Tuning a minibinder against a VapD family protein

The target was a VapD family protein from Campylobacter avium.

Target sequence: MVKRKAINFDLSTKELKKYFDNTAQAYNQIKEFMFENSFEYKQYSGYVSKEALNKKQVSKLIEKLKNQLTWLPYCVVHFDITDIAEQYDLTEQIKTPTTNLNEKQKDIRKQKK

Starting binder sequence: NNIPDIDPNVAYLEARNALSEFMSREEAERIAIAYARILKGLNKRERYEMYQAYLRLIEELEAQ

This is the structural model for those sequences.
């Protein structure tokens, strides 16, 4: 079964400085790669795929990454990929107030701002 | 106008990973999160100045 993937990594600052005057450049290259390949940023974590990926797609992604960011193999300390468990979008359910006759009127009159 | 745009999300990852070389992962996480939160509230010039301060911190840690 295919699942969405989370990518997390650690890079060696010492090794990065052999390729970059400013290590932010390395992290920006990774960001551009991830966004080009349908990953999105997960706040205070790493990158997550927008779509489910199978094993073949992951293999191809890793090869593409290594070919595009030729410095990466020499700078990585850890690089992992993890399946993301099934997620349920409850946004609309949460945004729908529990309605009963007692609560109905207070919500309707205050939406004008 | 020629100041690089510092993305707070990218800065978080850079700081977390770099600081982890000098302190516990938990401490590095705490500092990197605070740093990214500060950056989100700053304009482009202020972000760049903060990033320069971060680079100086890393240099000082490396010298120890």
């Amino acid at each position: 079964m295919v699942k969405r993937k989370a990518i997390n990594f650690d890079l060696s600052t010492k090794e990065l400085k052999k390729y970059f005057d400013n290590t932010a450049q390395a992290y920006n290259q990774i960001k551009e790669f991830m966004f080009e390949n349908s990953f999105e940023y997960k706040q205070y974590s790493g990158y997550v795929s927008k779509e489910a990926l199978n094993k073949k797609q992951v293999s191809k992604l890793i090869e593409k990454l290594k070919n595009q960011l030729t410095w990466l193999p020499y700078c990585v300390v850890h690089f992992d990929i993890t399946d993301i468990a099934e997620q349920y979008d409850l946004t609309e359910q949460i945004k729908t107030p529990t309605t009963n006759l007692n609560e109905k009127q207070k919500d309707i009159r205050k939406q004008k701002k | 106008n020629n100041i690089p745009d510092i993305d707070p999300n990218v800065a978080y990852l850079e700081a977390r990973n770099a600081l982890s070389e000098f302190m516990s992962r938990e401490e590095a996480e705490r500092i990197a999160i605070a740093y990214a939160r500060i950056l989100k509230g700053l304009n482009k010039r202020e972000r760049y100045e903060m990033y320069q301060a971060y680079l100086r911190l890393i240099e000082e840690l490396e010298a120890q």

All structures and binding outcomes here were predicted by computation, and none was measured.

The first mutant, E21R, was predicted to hurt binding badly. The binder's Glu21, in helix 1, had hydrogen-bonded to the side chain and backbone of target Thr13. With arginine, the complex could not be modelled reliably, so its contacts were unknown. A long, positive side chain may have been a poor fit near target Lys14.

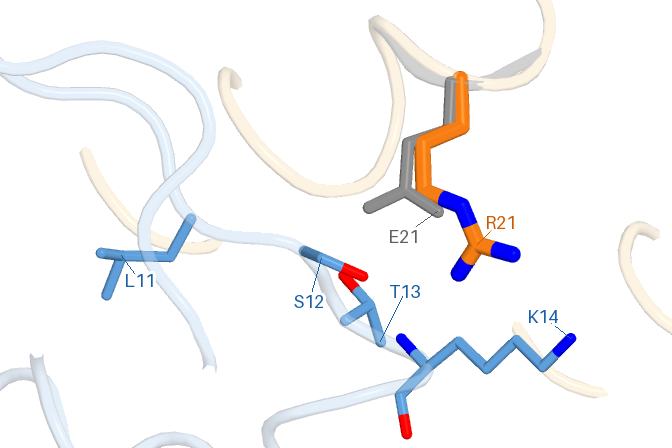
E21R overlaid on the earlier design's pose, with the old side chain in gray, the new one in orange, and target Leu11, Ser12, Thr13 and Lys14 in blue. Dashes in these pictures mark polar contacts in a single prediction; a bond that most other predictions lack is treated as absent in the text.

The R25M mutant looked like a worse binder in the predictions than the running best, still the starting design. The binder's Arg25, in helix 2, had formed a salt bridge with target Asp10. Uncharged methionine found no lasting contact, which suggested that the charge pairing mattered.

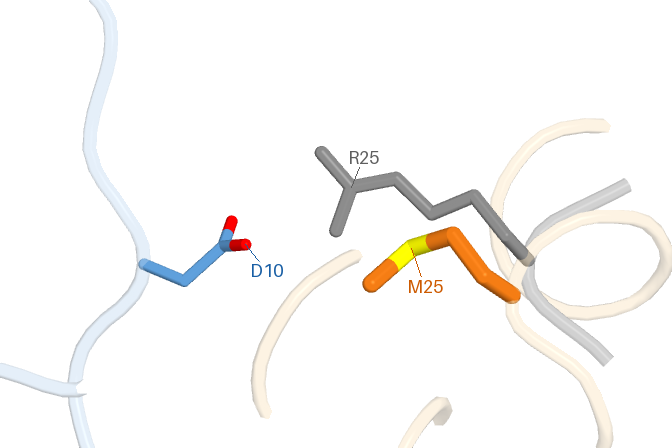
R25M beside target Asp10.

For L13V, the computed consequence was a large loss in binding. The binder's Leu13, in helix 1, had nestled against target Tyr27, Tyr41 and Tyr47. Valine traded Tyr47 for target Phe9, and neighboring binder Tyr12 lost its hold on target Tyr44. Shorter and branched closer to the backbone, valine probably filled this aromatic patch less well.

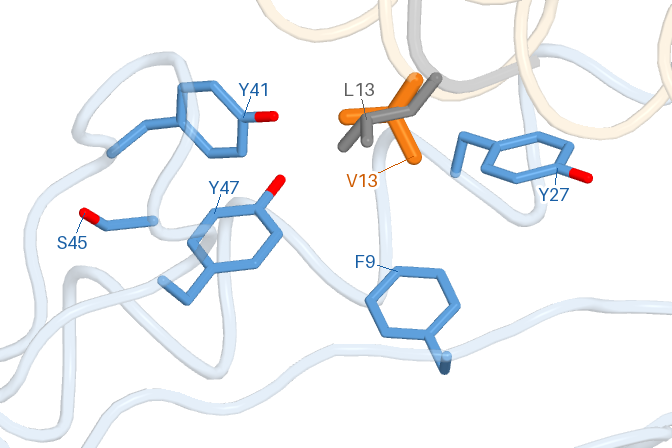
L13V among target Phe9, Tyr27, Tyr41 and Tyr47.

Under N17Q, the interface was predicted to become stronger. The binder's Asn17, in helix 1, had touched target Asp10 and hydrogen-bonded to target Tyr27 and the Phe9 backbone. Glutamine kept only the Asp10 contact, while binder Val10 gained one with target Asn28. With hydrogen bonds also lost elsewhere, the contacts did not readily explain the gain. This mutant became the running best.

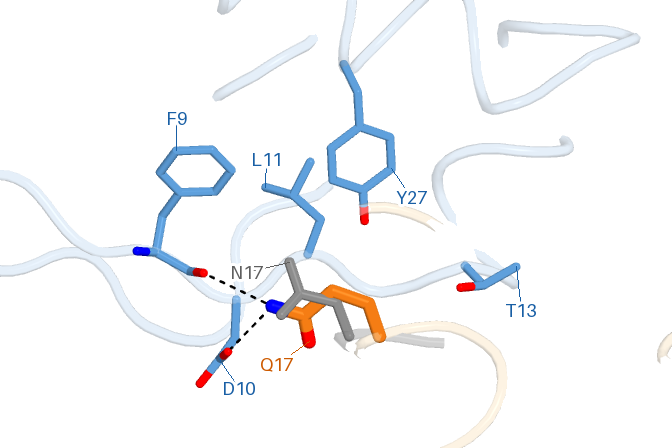
N17Q with target Phe9, Asp10 and Tyr27.

E62V was modelled as an affinity-reducing swap. The binder's Glu62, in helix 3, had made a salt bridge with target Lys17, whereas valine had no persistent partner. No other contact changed, so the missing charge pair was the likely cause.

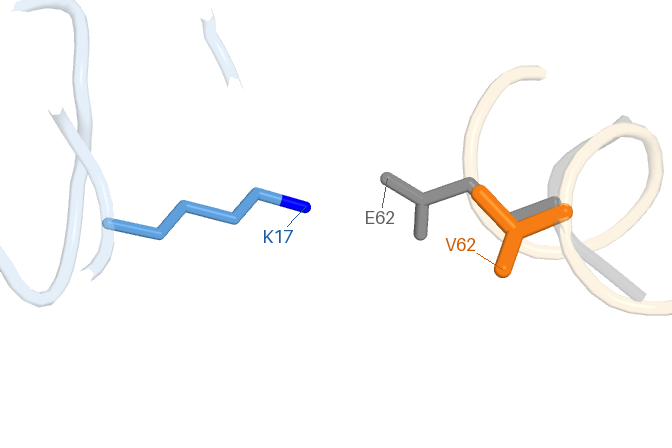
E62V beside target Lys17.

Binding was next computed for Q17S, which helped it. Where binder Gln17 had only rested against target Asp10, serine also hydrogen-bonded to it. Binder Tyr12 and Glu21 regained hydrogen bonds to the target's Tyr44 backbone and Thr13, respectively, although binder Arg16 lost its salt bridge with Asp10. A small hydroxyl group may have suited that carboxylate better than either amide. Ser17 was carried forward in the new running best.

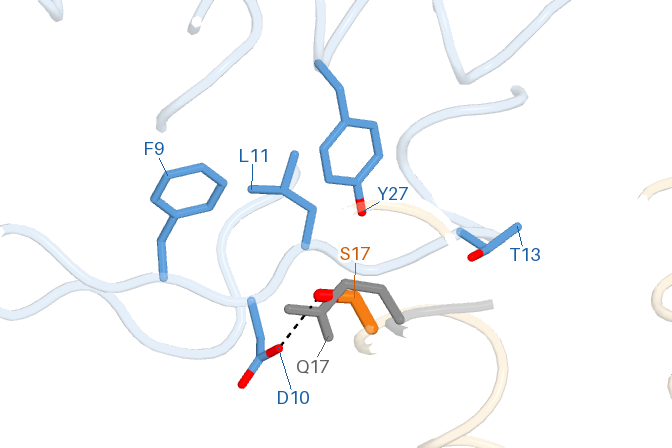
Q17S with target Phe9, Asp10, Thr13 and Tyr27.

In the predictions, E14Y looked like a much worse binder than the running best. The binder's Glu14, in helix 1, had hydrogen-bonded to target Thr23 and the Ala24 backbone. Tyrosine still lay against target Ala24 and Tyr27 but made neither bond. The ring apparently could not replace a carboxylate as a hydrogen-bond acceptor here.

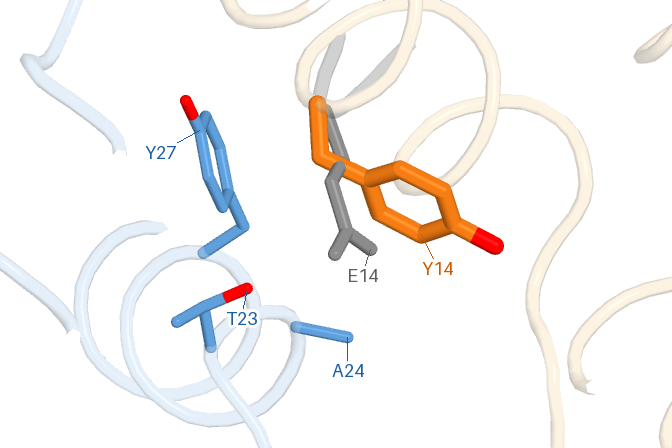
E14Y with target Thr23, Ala24 and Tyr27.

A36L brought a large predicted loss in binding. The binder's Ala36, in helix 2, had only grazed target Tyr44. Leucine made fuller contact with that tyrosine, but binder Glu14 lost its bond to the target's Ala24 backbone. The extra bulk may have nudged the binder out of its preferred position.

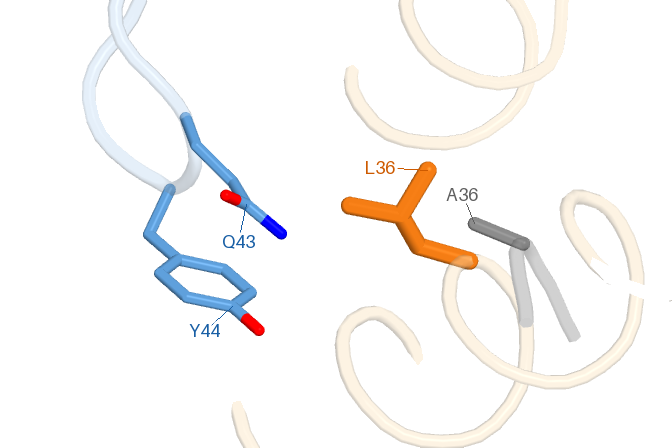
A36L beside target Gln43 and Tyr44.

With E14N, the modelled interface became weaker. Asparagine kept the contact that binder Glu14 had made with target Tyr27 and its hydrogen bond to target Thr23, but no longer engaged target Ala24. The shorter, neutral side chain seemed to do only part of glutamate's job, which would fit a milder loss than with tyrosine.

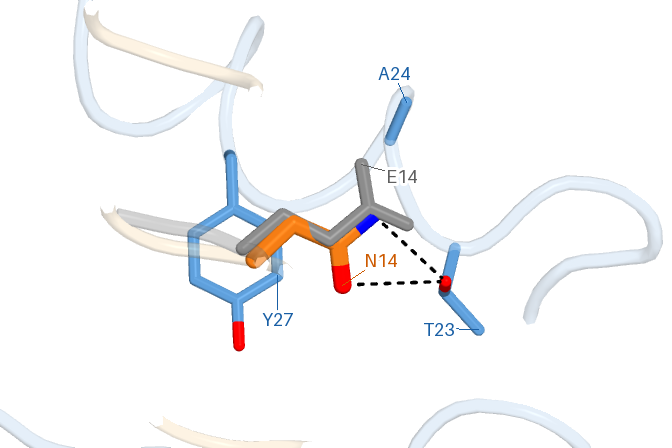
E14N with target Thr23, Ala24 and Tyr27.

E21M reduced the predicted affinity. Methionine gave up the hydrogen bonds from binder Glu21 to target Thr13 and settled on nothing in their place, while binder Glu14 came away from target Ala24. A long, nonpolar chain may have been awkward at this polar spot, so the lost Thr13 bonds were not necessarily the cause.

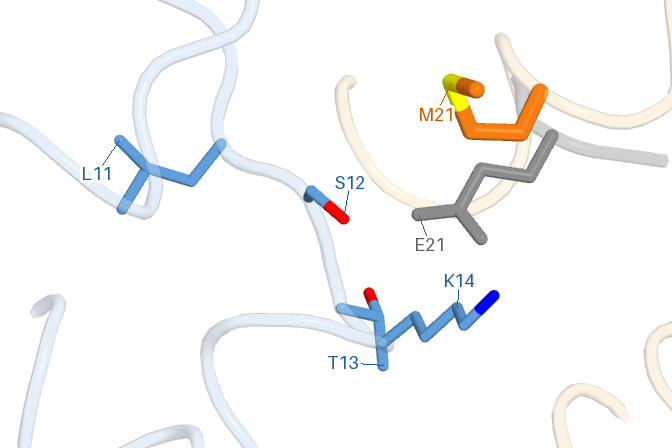
E21M near target Ser12, Thr13 and Lys14.

When binding was computed for I33H, the swap neither helped nor hurt. The binder's Ile33, in helix 2, had leaned on target Tyr44, and histidine did the same. Binder Tyr12 and Glu14 lost their hydrogen bonds to the target backbone at no evident cost. The running best kept Ile33.

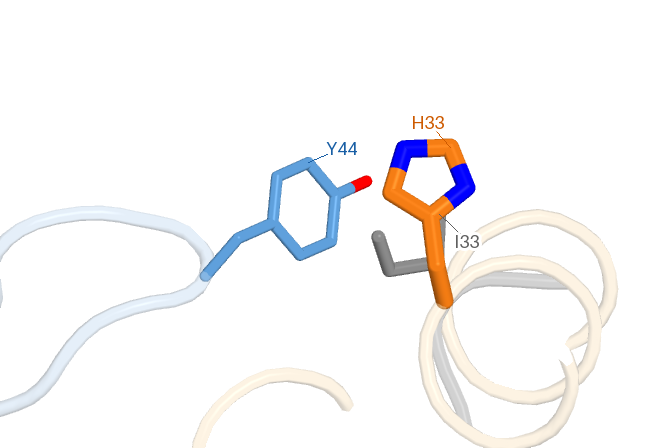
I33H beside target Tyr44.

The E62K mutant was predicted to be a far worse binder than the running best. The salt bridge from binder Glu62 to target Lys17 disappeared, the new lysine made no stable contact, and binder Tyr12 let go of target Tyr44. Repulsion between the two lysines could explain why reversing the charge cost more than removing it with valine.

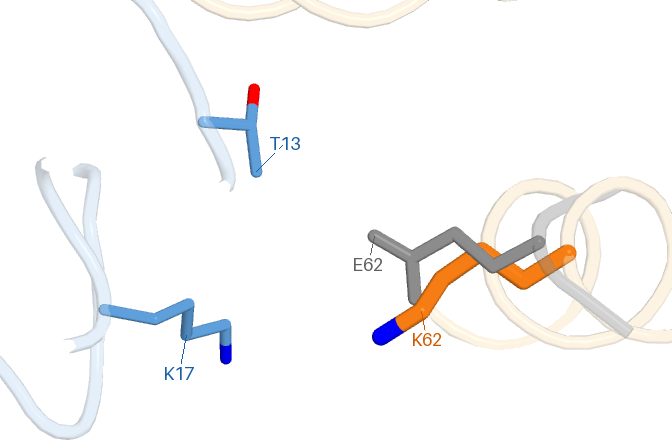
E62K with target Thr13 and Lys17.

For A18F, the computed effect on binding was a loss. The binder's Ala18, in helix 1, had scarcely reached target Thr13. Phenylalanine pressed against that threonine, and binder Glu21 lost its hydrogen bond to the Thr13 side chain. The large ring may have crowded a polar surface.

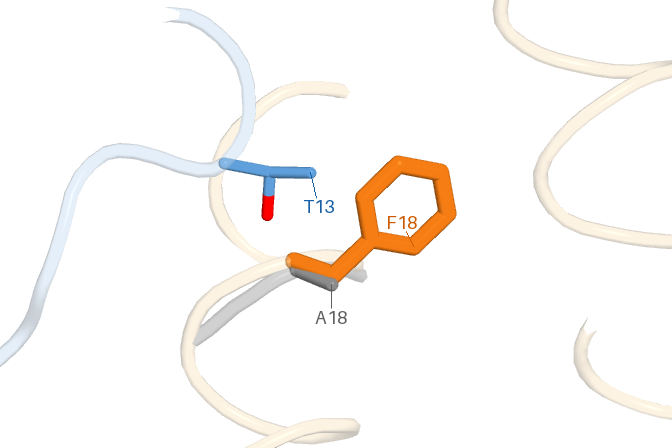
A18F beside target Thr13.

Under L13I, the interface was expected to weaken. Like binder Leu13, isoleucine touched target Tyr27 and Tyr47, but it exchanged target Tyr41 for Phe9. Isoleucine matches leucine in size and shares valine's early branch, so shape seemed to matter here as well as hydrophobic bulk.

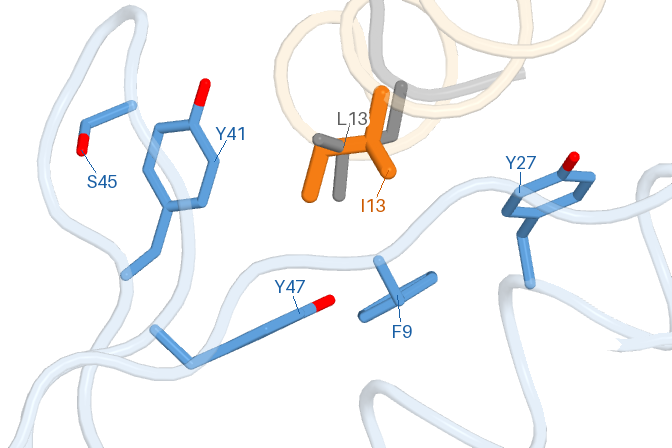
L13I among target Phe9, Tyr27, Tyr41 and Tyr47.

E21S was roughly neutral for predicted affinity. Serine lost the bonds from binder Glu21 to target Thr13 and had no regular partner. Elsewhere, binder Arg16 gained a salt bridge with target Asp10 and a hydrogen bond to the target's Phe9 backbone, and binder Ser17 bonded to the backbone of target Leu11. Either these gains compensated or the Thr13 bonds were worth little. The running best kept Glu21.

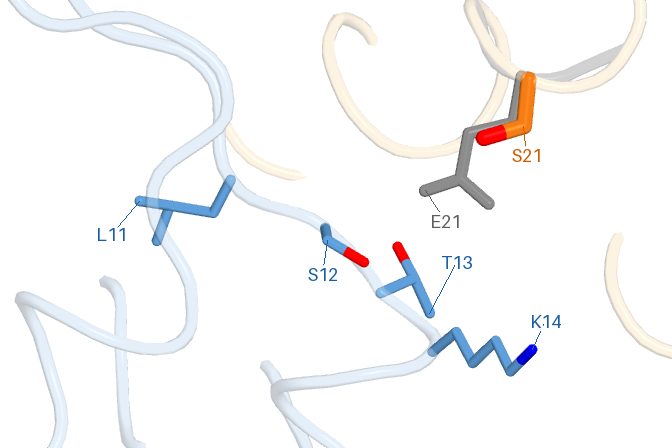
E21S near target Leu11, Ser12, Thr13 and Lys14.

Y51F was computed to hurt binding severely. The binder's Tyr51, in helix 3, had hydrogen-bonded to target Asn22 and sat against both it and target Ala24. Phenylalanine merely brushed them, and binder Glu14 also lost its contacts with Ala24. Only a hydroxyl had been removed, suggesting that it anchored this part of the interface.

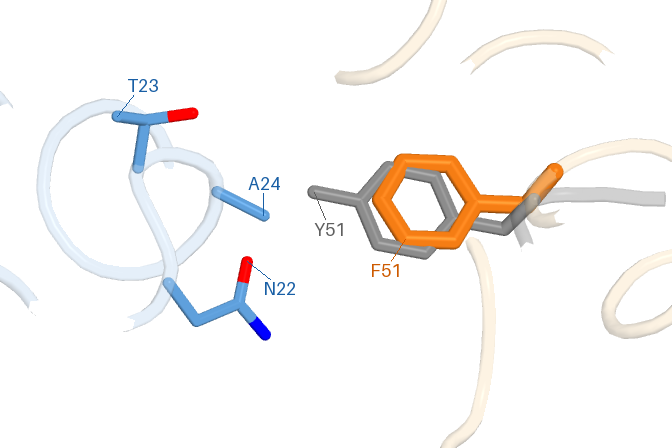
Y51F with target Asn22, Thr23 and Ala24.

The modelled I33F mutant looked like a worse binder than the running best. Phenylalanine met target Tyr44 as binder Ile33 had, while binder Tyr12 and Glu14 lost their bonds to the target backbone. Histidine had produced the same changes without a penalty, so the contacts did not explain the difference, though the larger ring may have been harder to fit.

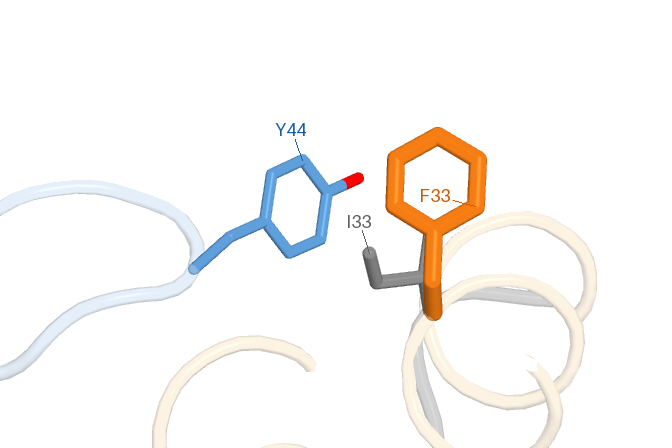
I33F beside target Tyr44.

The predicted consequence of Y12W was a large loss in binding. The binder's Tyr12, in helix 1, had rested on target Tyr44 and hydrogen-bonded to its backbone. Tryptophan instead touched and hydrogen-bonded to target Tyr41. Binder Leu13 lost contact with that tyrosine, and binder Arg16 lost its bond to the target's Ser45 backbone. The bigger ring seemed to gain a partner at its neighbors' expense.

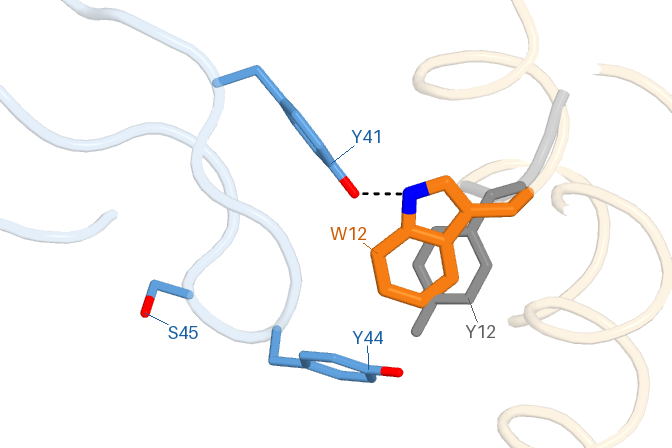
Y12W with target Tyr41, Tyr44 and Ser45.

The best design overall differed from the start only by N17S, reached through N17Q and then Q17S. It was predicted to bind far better than the starting design, and its interface was modelled with confidence.

Best binder sequence: NNIPDIDPNVAYLEARSALSEFMSREEAERIAIAYARILKGLNKRERYEMYQAYLRLIEELEAQ

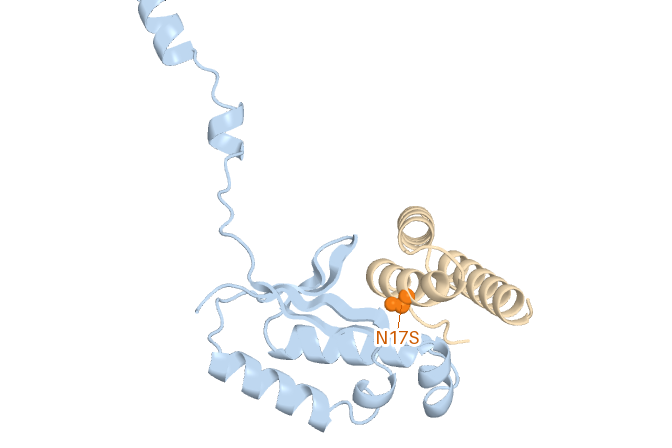
The whole final complex, with the target in pale blue, the binder in pale orange and the side chain changed by N17S as orange spheres.

The predictions favored a binder whose helix 1 carried most of the interface. That meant leucine at position 13 against the target's Tyr27, Tyr41 and Tyr47, tyrosine at 12 against target Tyr44, and glutamate at 14 bonding to target Thr23 and Ala24. At binder position 17, a small serine bonded to target Asp10 did best. From the other helices, the predictions favored the hydroxyl of binder Tyr51 at target Asn22, along with complementary charges: binder Arg25 for target Asp10 and binder Glu62 for target Lys17. Binder Asp7, Asn9 and Val10 also touched the target but were never varied.

There was some latitude at binder position 21, where serine did about as well as glutamate but methionine and arginine did not, and at 33, which accepted histidine but not phenylalanine. The predictions argued against early-branching side chains at binder position 13, tryptophan at 12, and removing the charges at 25 and 62, with reversal at 62 especially costly. They also favored keeping binder Ala18 and Ala36 small, since the bulkier replacements touched more of the target yet lowered the predicted binding.